# Design review: a nanobody against a bacterial NYN domain-containing protein

An arginine on a β-strand marks this site on a bacterial NYN domain-containing protein. Around it lie helices bearing aromatic side chains and a glutamate, along with an arginine-rich loop. All structures and binding changes described here come from computational prediction, with no laboratory measurement.

Target sequence: MAEKRTRLRRDKGVVRSRRRGMRRRAAIFVDGTNLYFIQKNFLNAKIDIVKFVNYFKQFYDIYNTFFYLAYKEEDEKQERFFKLLAFSGITVVKKPVKQLKDGSLKGDVDVDIAIDMLLTKDNYDTAILCSGDSDFERLVYVLRNFGKEVICVSTKESSSIELVNACDRYIDLKEILPFIKLE

Starting nanobody: QLQLVESGGGLVQAGGSLRLSCTASGWGPIMGWFRQGPGKEREFVASIRAIDGSTYYADSVKGRFTISRDNAKNTLYLQMNSLKSEDTAVYYCATDPTLRSSIREAVAYFYWGKGTRVTVSS

In silico complex, binder last:
Amino acid sequence: MAEKRTRLRRDKGVVRSRRRGMRRRAAIFVDGTNLYFIQKNFLNAKIDIVKFVNYFKQFYDIYNTFFYLAYKEEDEKQERFFKLLAFSGITVVKKPVKQLKDGSLKGDVDVDIAIDMLLTKDNYDTAILCSGDSDFERLVYVLRNFGKEVICVSTKESSSIELVNACDRYIDLKEILPFIKLE
Amino acid sequence: QLQLVESGGGLVQAGGSLRLSCTASGWGPIMGWFRQGPGKEREFVASIRAIDGSTYYADSVKGRFTISRDNAKNTLYLQMNSLKSEDTAVYYCATDPTLRSSIREAVAYFYWGKGTRVTVSS
Repeated sequence: MAEKRTRLRRDKGVVRSRRRGMRRRAAIFVDGTNLYFIQKNFLNAKIDIVKFVNYFKQFYDIYNTFFYLAYKEEDEKQERFFKLLAFSGITVVKKPVKQLKDGSLKGDVDVDIAIDMLLTKDNYDTAILCSGDSDFERLVYVLRNFGKEVICVSTKESSSIELVNACDRYIDLKEILPFIKLE
Repeated sequence: QLQLVESGGGLVQAGGSLRLSCTASGWGPIMGWFRQGPGKEREFVASIRAIDGSTYYADSVKGRFTISRDNAKNTLYLQMNSLKSEDTAVYYCATDPTLRSSIREAVAYFYWGKGTRVTVSS
């Protein structure tokens, strides 16, 4: 079903014209903490972030890729990973996790993701959001009101129906795993 | 930038066989063949999923056509046997970066080849 058509943008004729001779520009936003959880619990496989970006380069001009991670402790393996991503042209946004006095941890990249998606919107036609968190639902509607296509990339187990329904498209990581799996 | 290129079309007598090929610079999770006959709308023929190789066919070609893929050559195939005059059409390969709700509809596929013509003579 062409379910996204029931939410058609009011500039349908303009969209058709722009799609004709041009490859769409996209930006990728990856919630790295959420992705680690998905890998362990629902994929039983590691995702190569560079292959993940290259998968989308088949279809889009990728303006930028942002990778967000809240981390507990600095270590050399993690820093080498971040350097690899940065060398590959990926913008790494890292945020230390804070332990509160009651023992709980605080470290959430959702606000950082949302701010960056909005602040950079003039550089892309399509936002590729690798997260299933329902907290992004309103952000998605705002971006779509600005004429942006939003693609949710997650698994069914880790995505809310509200977010998936708000997005123009959904990509299940399980279906593309053959292209992006770390070997 | 994604390019899909079909080949293998031609003139064949009814009852004969043809093998179509589609070479692409990239593929999404579903890869499909569609066709458009004279005066008709583009219709679904067959598709295959990347994750597990599952195949799907239009009723009109089931048992006669076989879709397959060669991962090493990045090539999609359509083996067409027992061809009929109503199989005369331009055949297109297609893909999309997503897995849409209906793989049988052309609207689910954004990237298309230019097509290869198959003419089945009586």

Numbering is sequential along each chain and follows no antibody scheme. In the starting model, binder Asp96 in CDR3 forms a salt bridge with that strand arginine, target Arg169. From CDR2, Arg49 pairs with target Glu175, while Pro29 in CDR1 rests against target Glu175 and Ile176. Binder Leu2, Pro97 and Tyr111 gather around target Phe59.

## The edge of CDR1 and the base of CDR3

The G26S mutant is predicted to bind worse than the starting design. Gly26, at the beginning of CDR1, only grazes target Gln58, and with serine the complex cannot be placed reliably. So faint a contact explains little, though the loop may need glycine's backbone freedom.

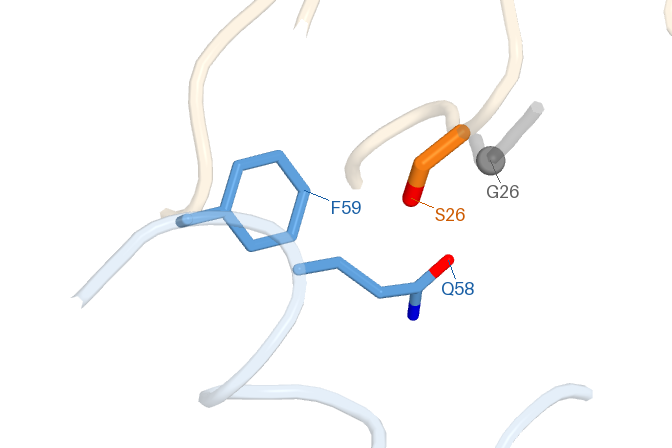
G26S near target Gln58 and Phe59, with the old side chain in gray, the new one in orange and target residues in blue. Dashes in these pictures mark polar contacts in a single prediction; the text goes by what most predictions agree on, which may be fewer bonds.

F110P, at the far end of CDR3, also gives worse predicted binding. Phe110 has no consistent partner on the target, yet the mutant lacks a dependable pose. Proline restricts the backbone and removes an amide hydrogen, which could disturb the neighboring binder Tyr111.

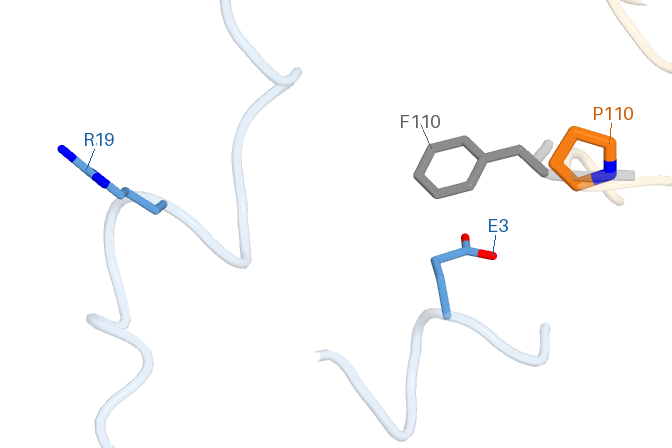
F110P with target Glu3 and Arg19.

With D96L, the nanobody is predicted to bind worse. Leucine is close to aspartate in size but cannot form its salt bridge with target Arg169, a likely reason that no convincing complex emerges. The starting design remains the best design so far.

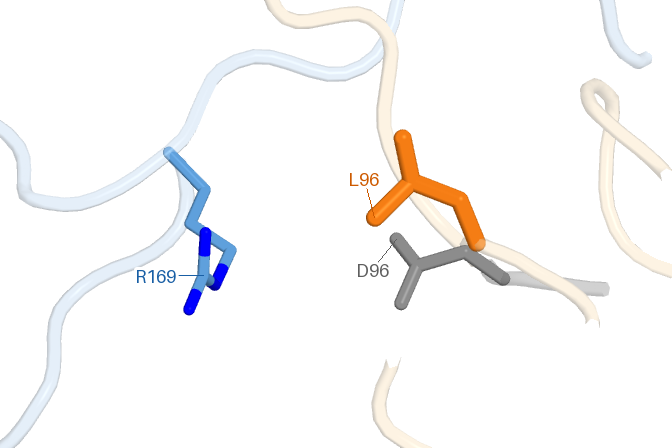
D96L beside target Arg169.

## CDR1 and CDR2 against the helices

I51S, in CDR2, is predicted to bind far better. Isoleucine simply leans on target Glu175, whereas serine keeps that contact and adds a hydrogen bond. A small hydroxyl plausibly suits the carboxylate better than a branched hydrocarbon does. The nanobody also shifts, bringing its Leu2 against target Gln58. I51S is carried forward.

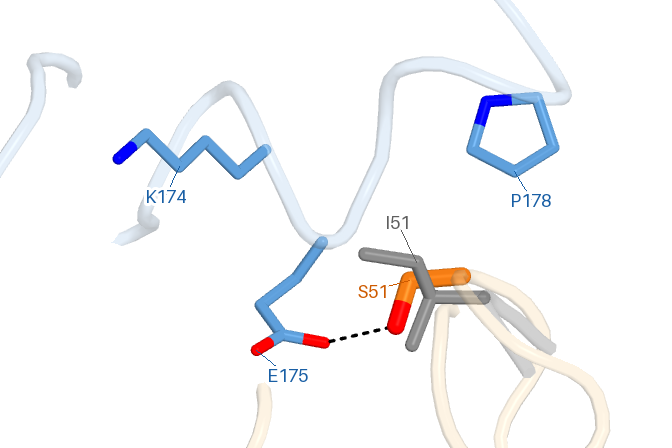
I51S with target Lys174, Glu175 and Pro178.

Adding P29Q makes predicted binding far worse. Pro29 sits against target Glu175 and Ile176, and the glutamine mutant has no trustworthy pose. The compact ring probably both fits this surface and shapes CDR1 in a way that a long polar chain cannot.

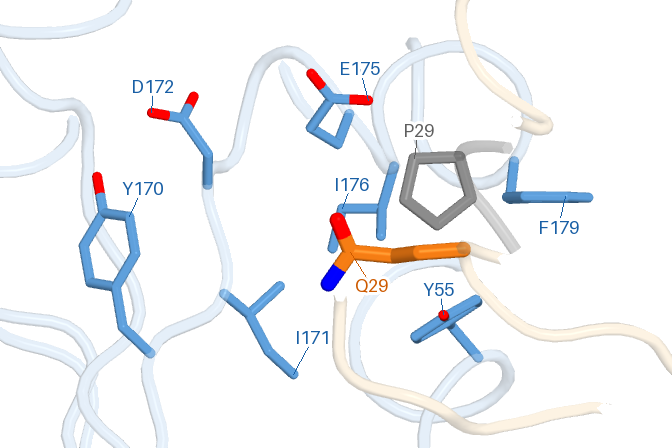
P29Q among target residues including Tyr55, Glu175, Ile176 and Phe179.

The CDR1 mutant W27F is predicted to bind worse than the best design so far. Tryptophan and phenylalanine both make a backbone hydrogen bond to target Gln58, so the contacts leave the loss unexplained.

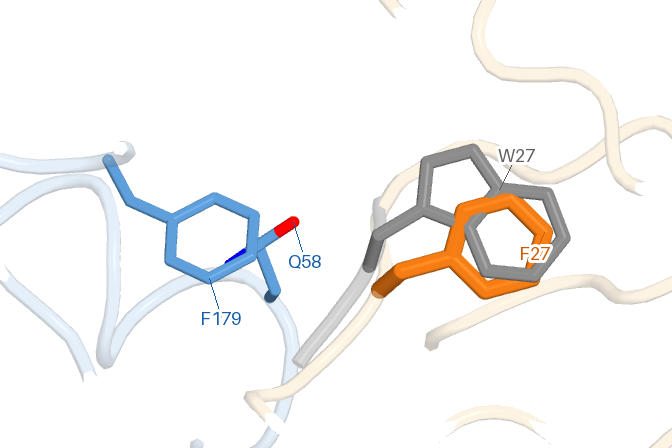
W27F near target Gln58 and Phe179.

One position along, G28S is also predicted to bind worse. Glycine lightly brushes target Tyr55, Phe59 and Phe179, while serine brushes only Phe59. The pose moves so that binder Trp27 meets target Tyr55, Ile176 and Pro178, but binder Leu2 leaves target Gln58 and binder Ala50 leaves target Phe179. Even a small side chain here may force a less favorable seating.

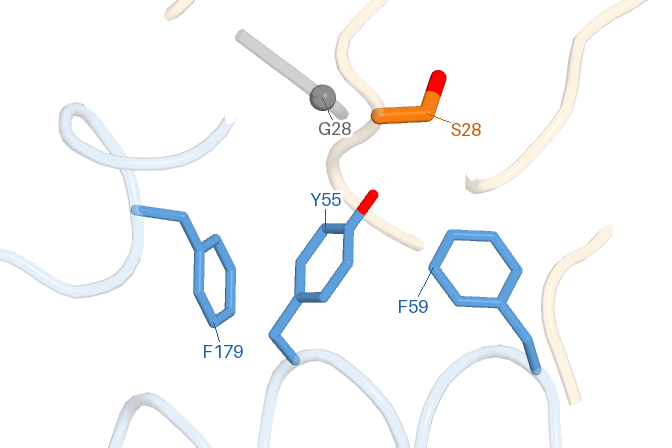
G28S with target Tyr55, Phe59 and Phe179.

For S51P, predicted binding is far worse. Proline has no hydroxyl to offer target Glu175, and the mutant's placement is uncertain. The missing hydrogen bond is a likely cause, perhaps compounded by strain in CDR2.

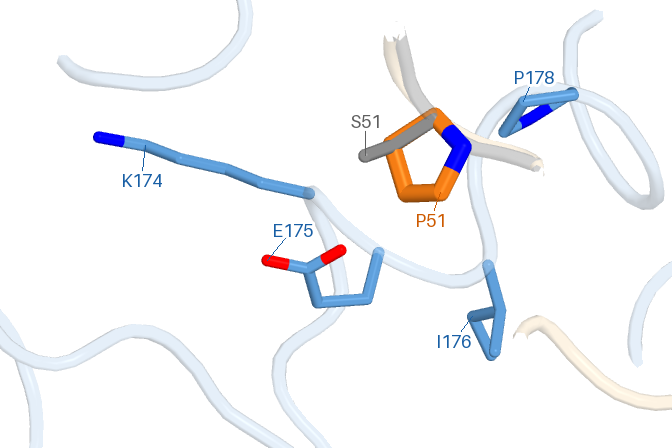
S51P laid onto the earlier design's pose, with target Lys174, Glu175, Ile176 and Pro178.

W27N is predicted to bind worse. Asparagine retains the backbone hydrogen bond to target Gln58 and even gains contact with target Phe179, so the contacts offer no clear cause. Since phenylalanine also falls short, tryptophan's bulk may help support the loop. The best design so far still carries only I51S.

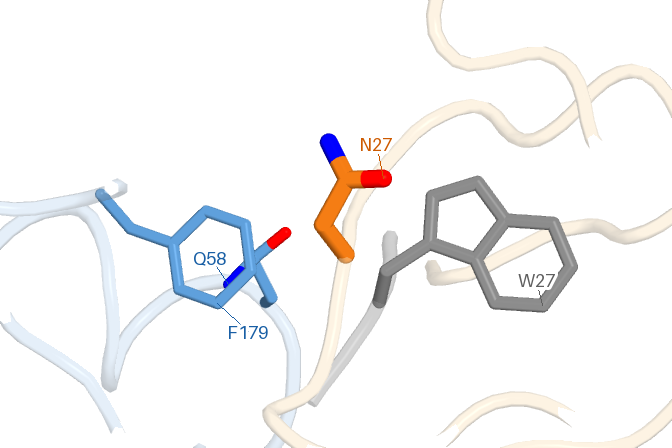
W27N beside target Gln58 and Phe179.

## CDR3 and the target's arginines

R100E is predicted to bind better. Binder Arg100 lies close to the like charge of target Arg169. Glutamate, in a shifted pose, instead rests against target Arg9 and forms a salt bridge with it. Reversing the charge appears to turn repulsion into attraction, and R100E joins I51S in the best design so far.

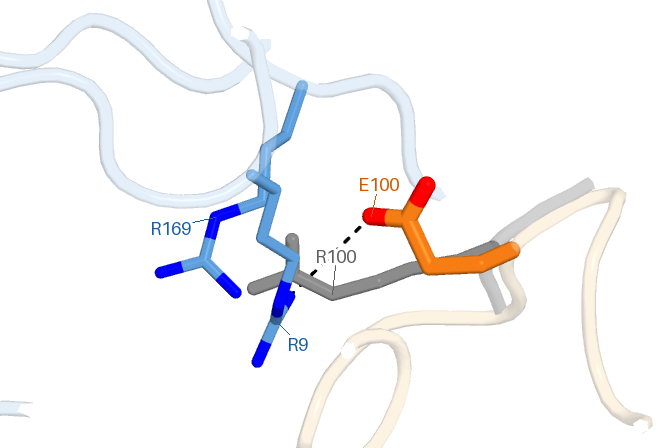
R100E with target Arg9 and Arg169, the old binder laid onto the new pose.

## Across the helical face and the basic patch

A50D, in CDR2, leaves the nanobody predicted to bind far worse. Alanine lies against target Phe179, and with aspartate no reliable pose is found. Placing a carboxylate against this nonpolar ring would probably strip away its water without supplying a partner.

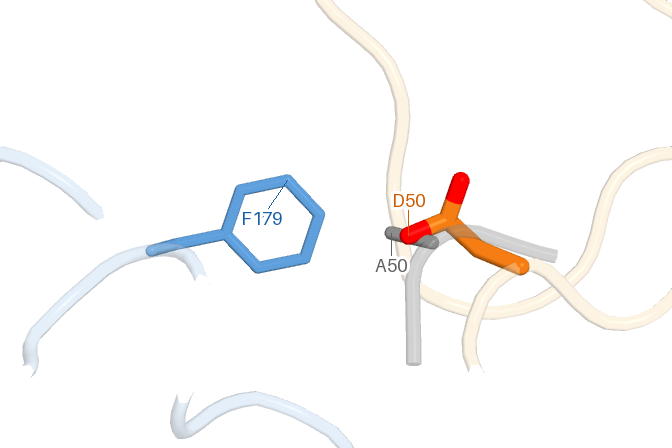
A50D beside target Phe179.

The S51I mutant, which restores the starting residue, is predicted to bind far worse. In a shifted pose, isoleucine touches target Glu175 and Pro178 but lacks serine's hydrogen bond. Extra packing seems a poor substitute, and the preference for serine holds with either arginine or glutamate at binder position 100.

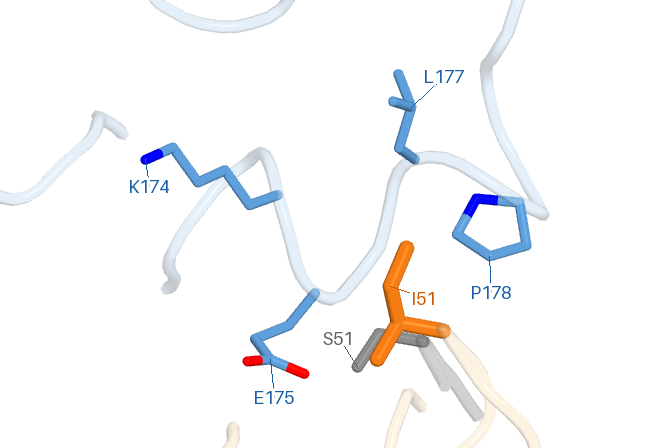
S51I with target Lys174, Glu175, Leu177 and Pro178.

Predicted binding is also far worse with D96Q. Glutamine is polar but neutral, so it cannot replace the salt bridge to target Arg169, and the modelled complex becomes unreliable. Taken with the leucine mutant, this suggests that the position needs aspartate's charge.

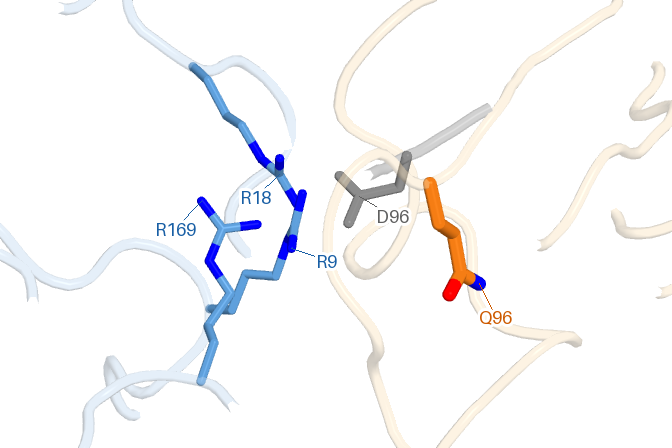
D96Q laid onto the earlier design's pose, with target Arg9, Arg18 and Arg169.

W27F, now in a design carrying Glu100, is again predicted to bind worse. The pose shifts, but the backbone hydrogen bond to target Gln58 survives. Tryptophan stays, although its contacts still do not account for its advantage.

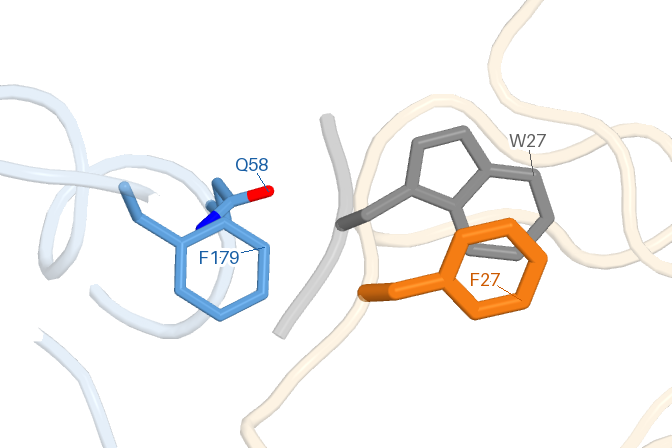
W27F with target Gln58 and Phe179.

The F110E mutant is predicted to bind better. In the best design so far, Phe110 rests on target Arg18. With glutamate, the nanobody repositions and this residue forms salt bridges with target Arg24 and Arg169. An acid likely complements these arginines without the backbone restriction that proline imposes. F110E is kept alongside I51S and R100E.

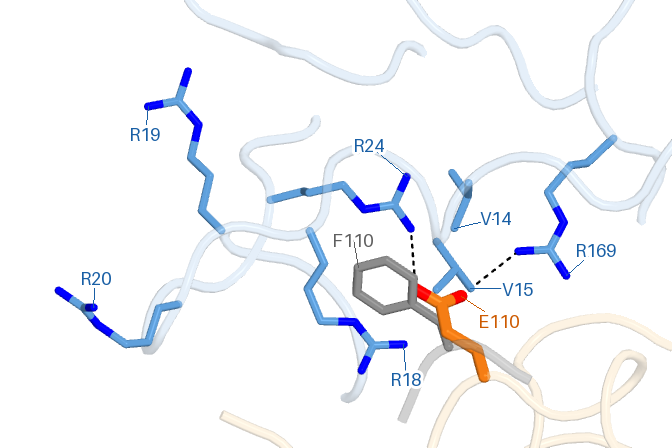
F110E among target residues including Arg18, Arg24 and Arg169.

On this background, S51P is predicted to bind far worse. Proline still touches target Glu175 but makes no hydrogen bond to it. Binder Pro29 also loses contact with Glu175, and binder Glu100 loses the salt bridge it now makes with target Arg169. The effect of position 51 thus seems to reach both other loops, and serine is retained.

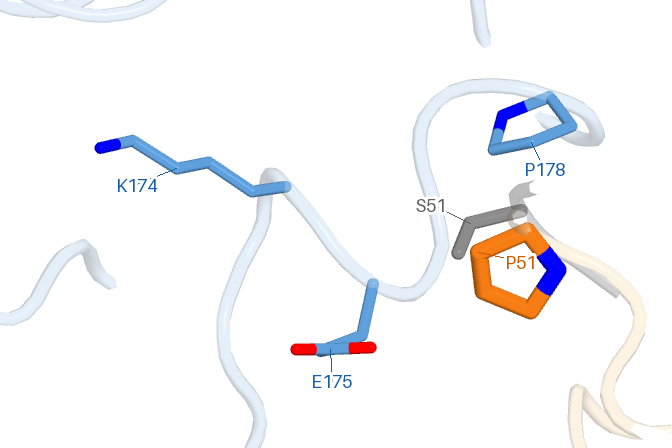
S51P with target Lys174, Glu175 and Pro178.

## The whole interface

The top-ranked design combines I51S, R100E and F110E. It is predicted to bind far better than the start, and its interface is modelled with confidence.

Final nanobody: QLQLVESGGGLVQAGGSLRLSCTASGWGPIMGWFRQGPGKEREFVASIRASDGSTYYADSVKGRFTISRDNAKNTLYLQMNSLKSEDTAVYYCATDPTLESSIREAVAYEYWGKGTRVTVSS

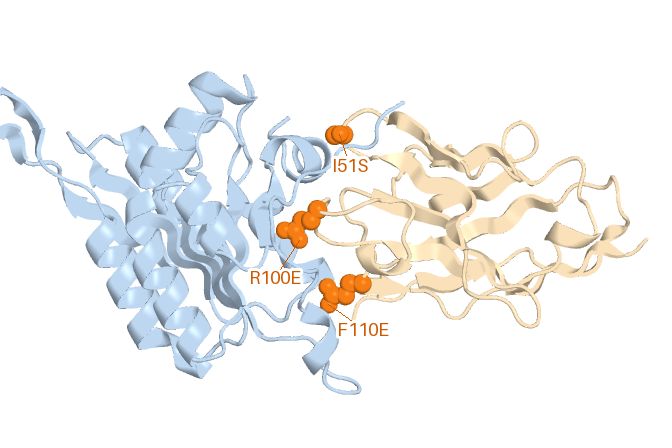
The final complex, with the target in pale blue, the binder in pale orange and side chains that differ from the start as orange spheres.

The predictions favor an acidic CDR3 around target Arg169. Binder Asp96, Glu100 and Glu110 all form salt bridges with it, and Thr98 adds a hydrogen bond. Glu110 also reaches target Arg24, while Glu100 hydrogen-bonds to the backbone of target Tyr170.

At target Glu175, they favor a small hydrogen-bond donor, binder Ser51, beside the salt bridge from Arg49. Compact nonpolar residues suit the adjoining surface, with binder Pro29 on target Ile176 and binder Ala50 on target Phe179. CDR1 fares best with glycines at 26 and 28 flanking Trp27. Binder Leu2, Pro97 and Tyr111 cover target Phe59, although these, like Arg49 and Thr98, are untested by mutation.

In the binder, the predictions argue against a neutral residue at 96, a positive charge at 100, an acid at 50, a long polar chain at 29, isoleucine at 51, and proline at either 51 or 110.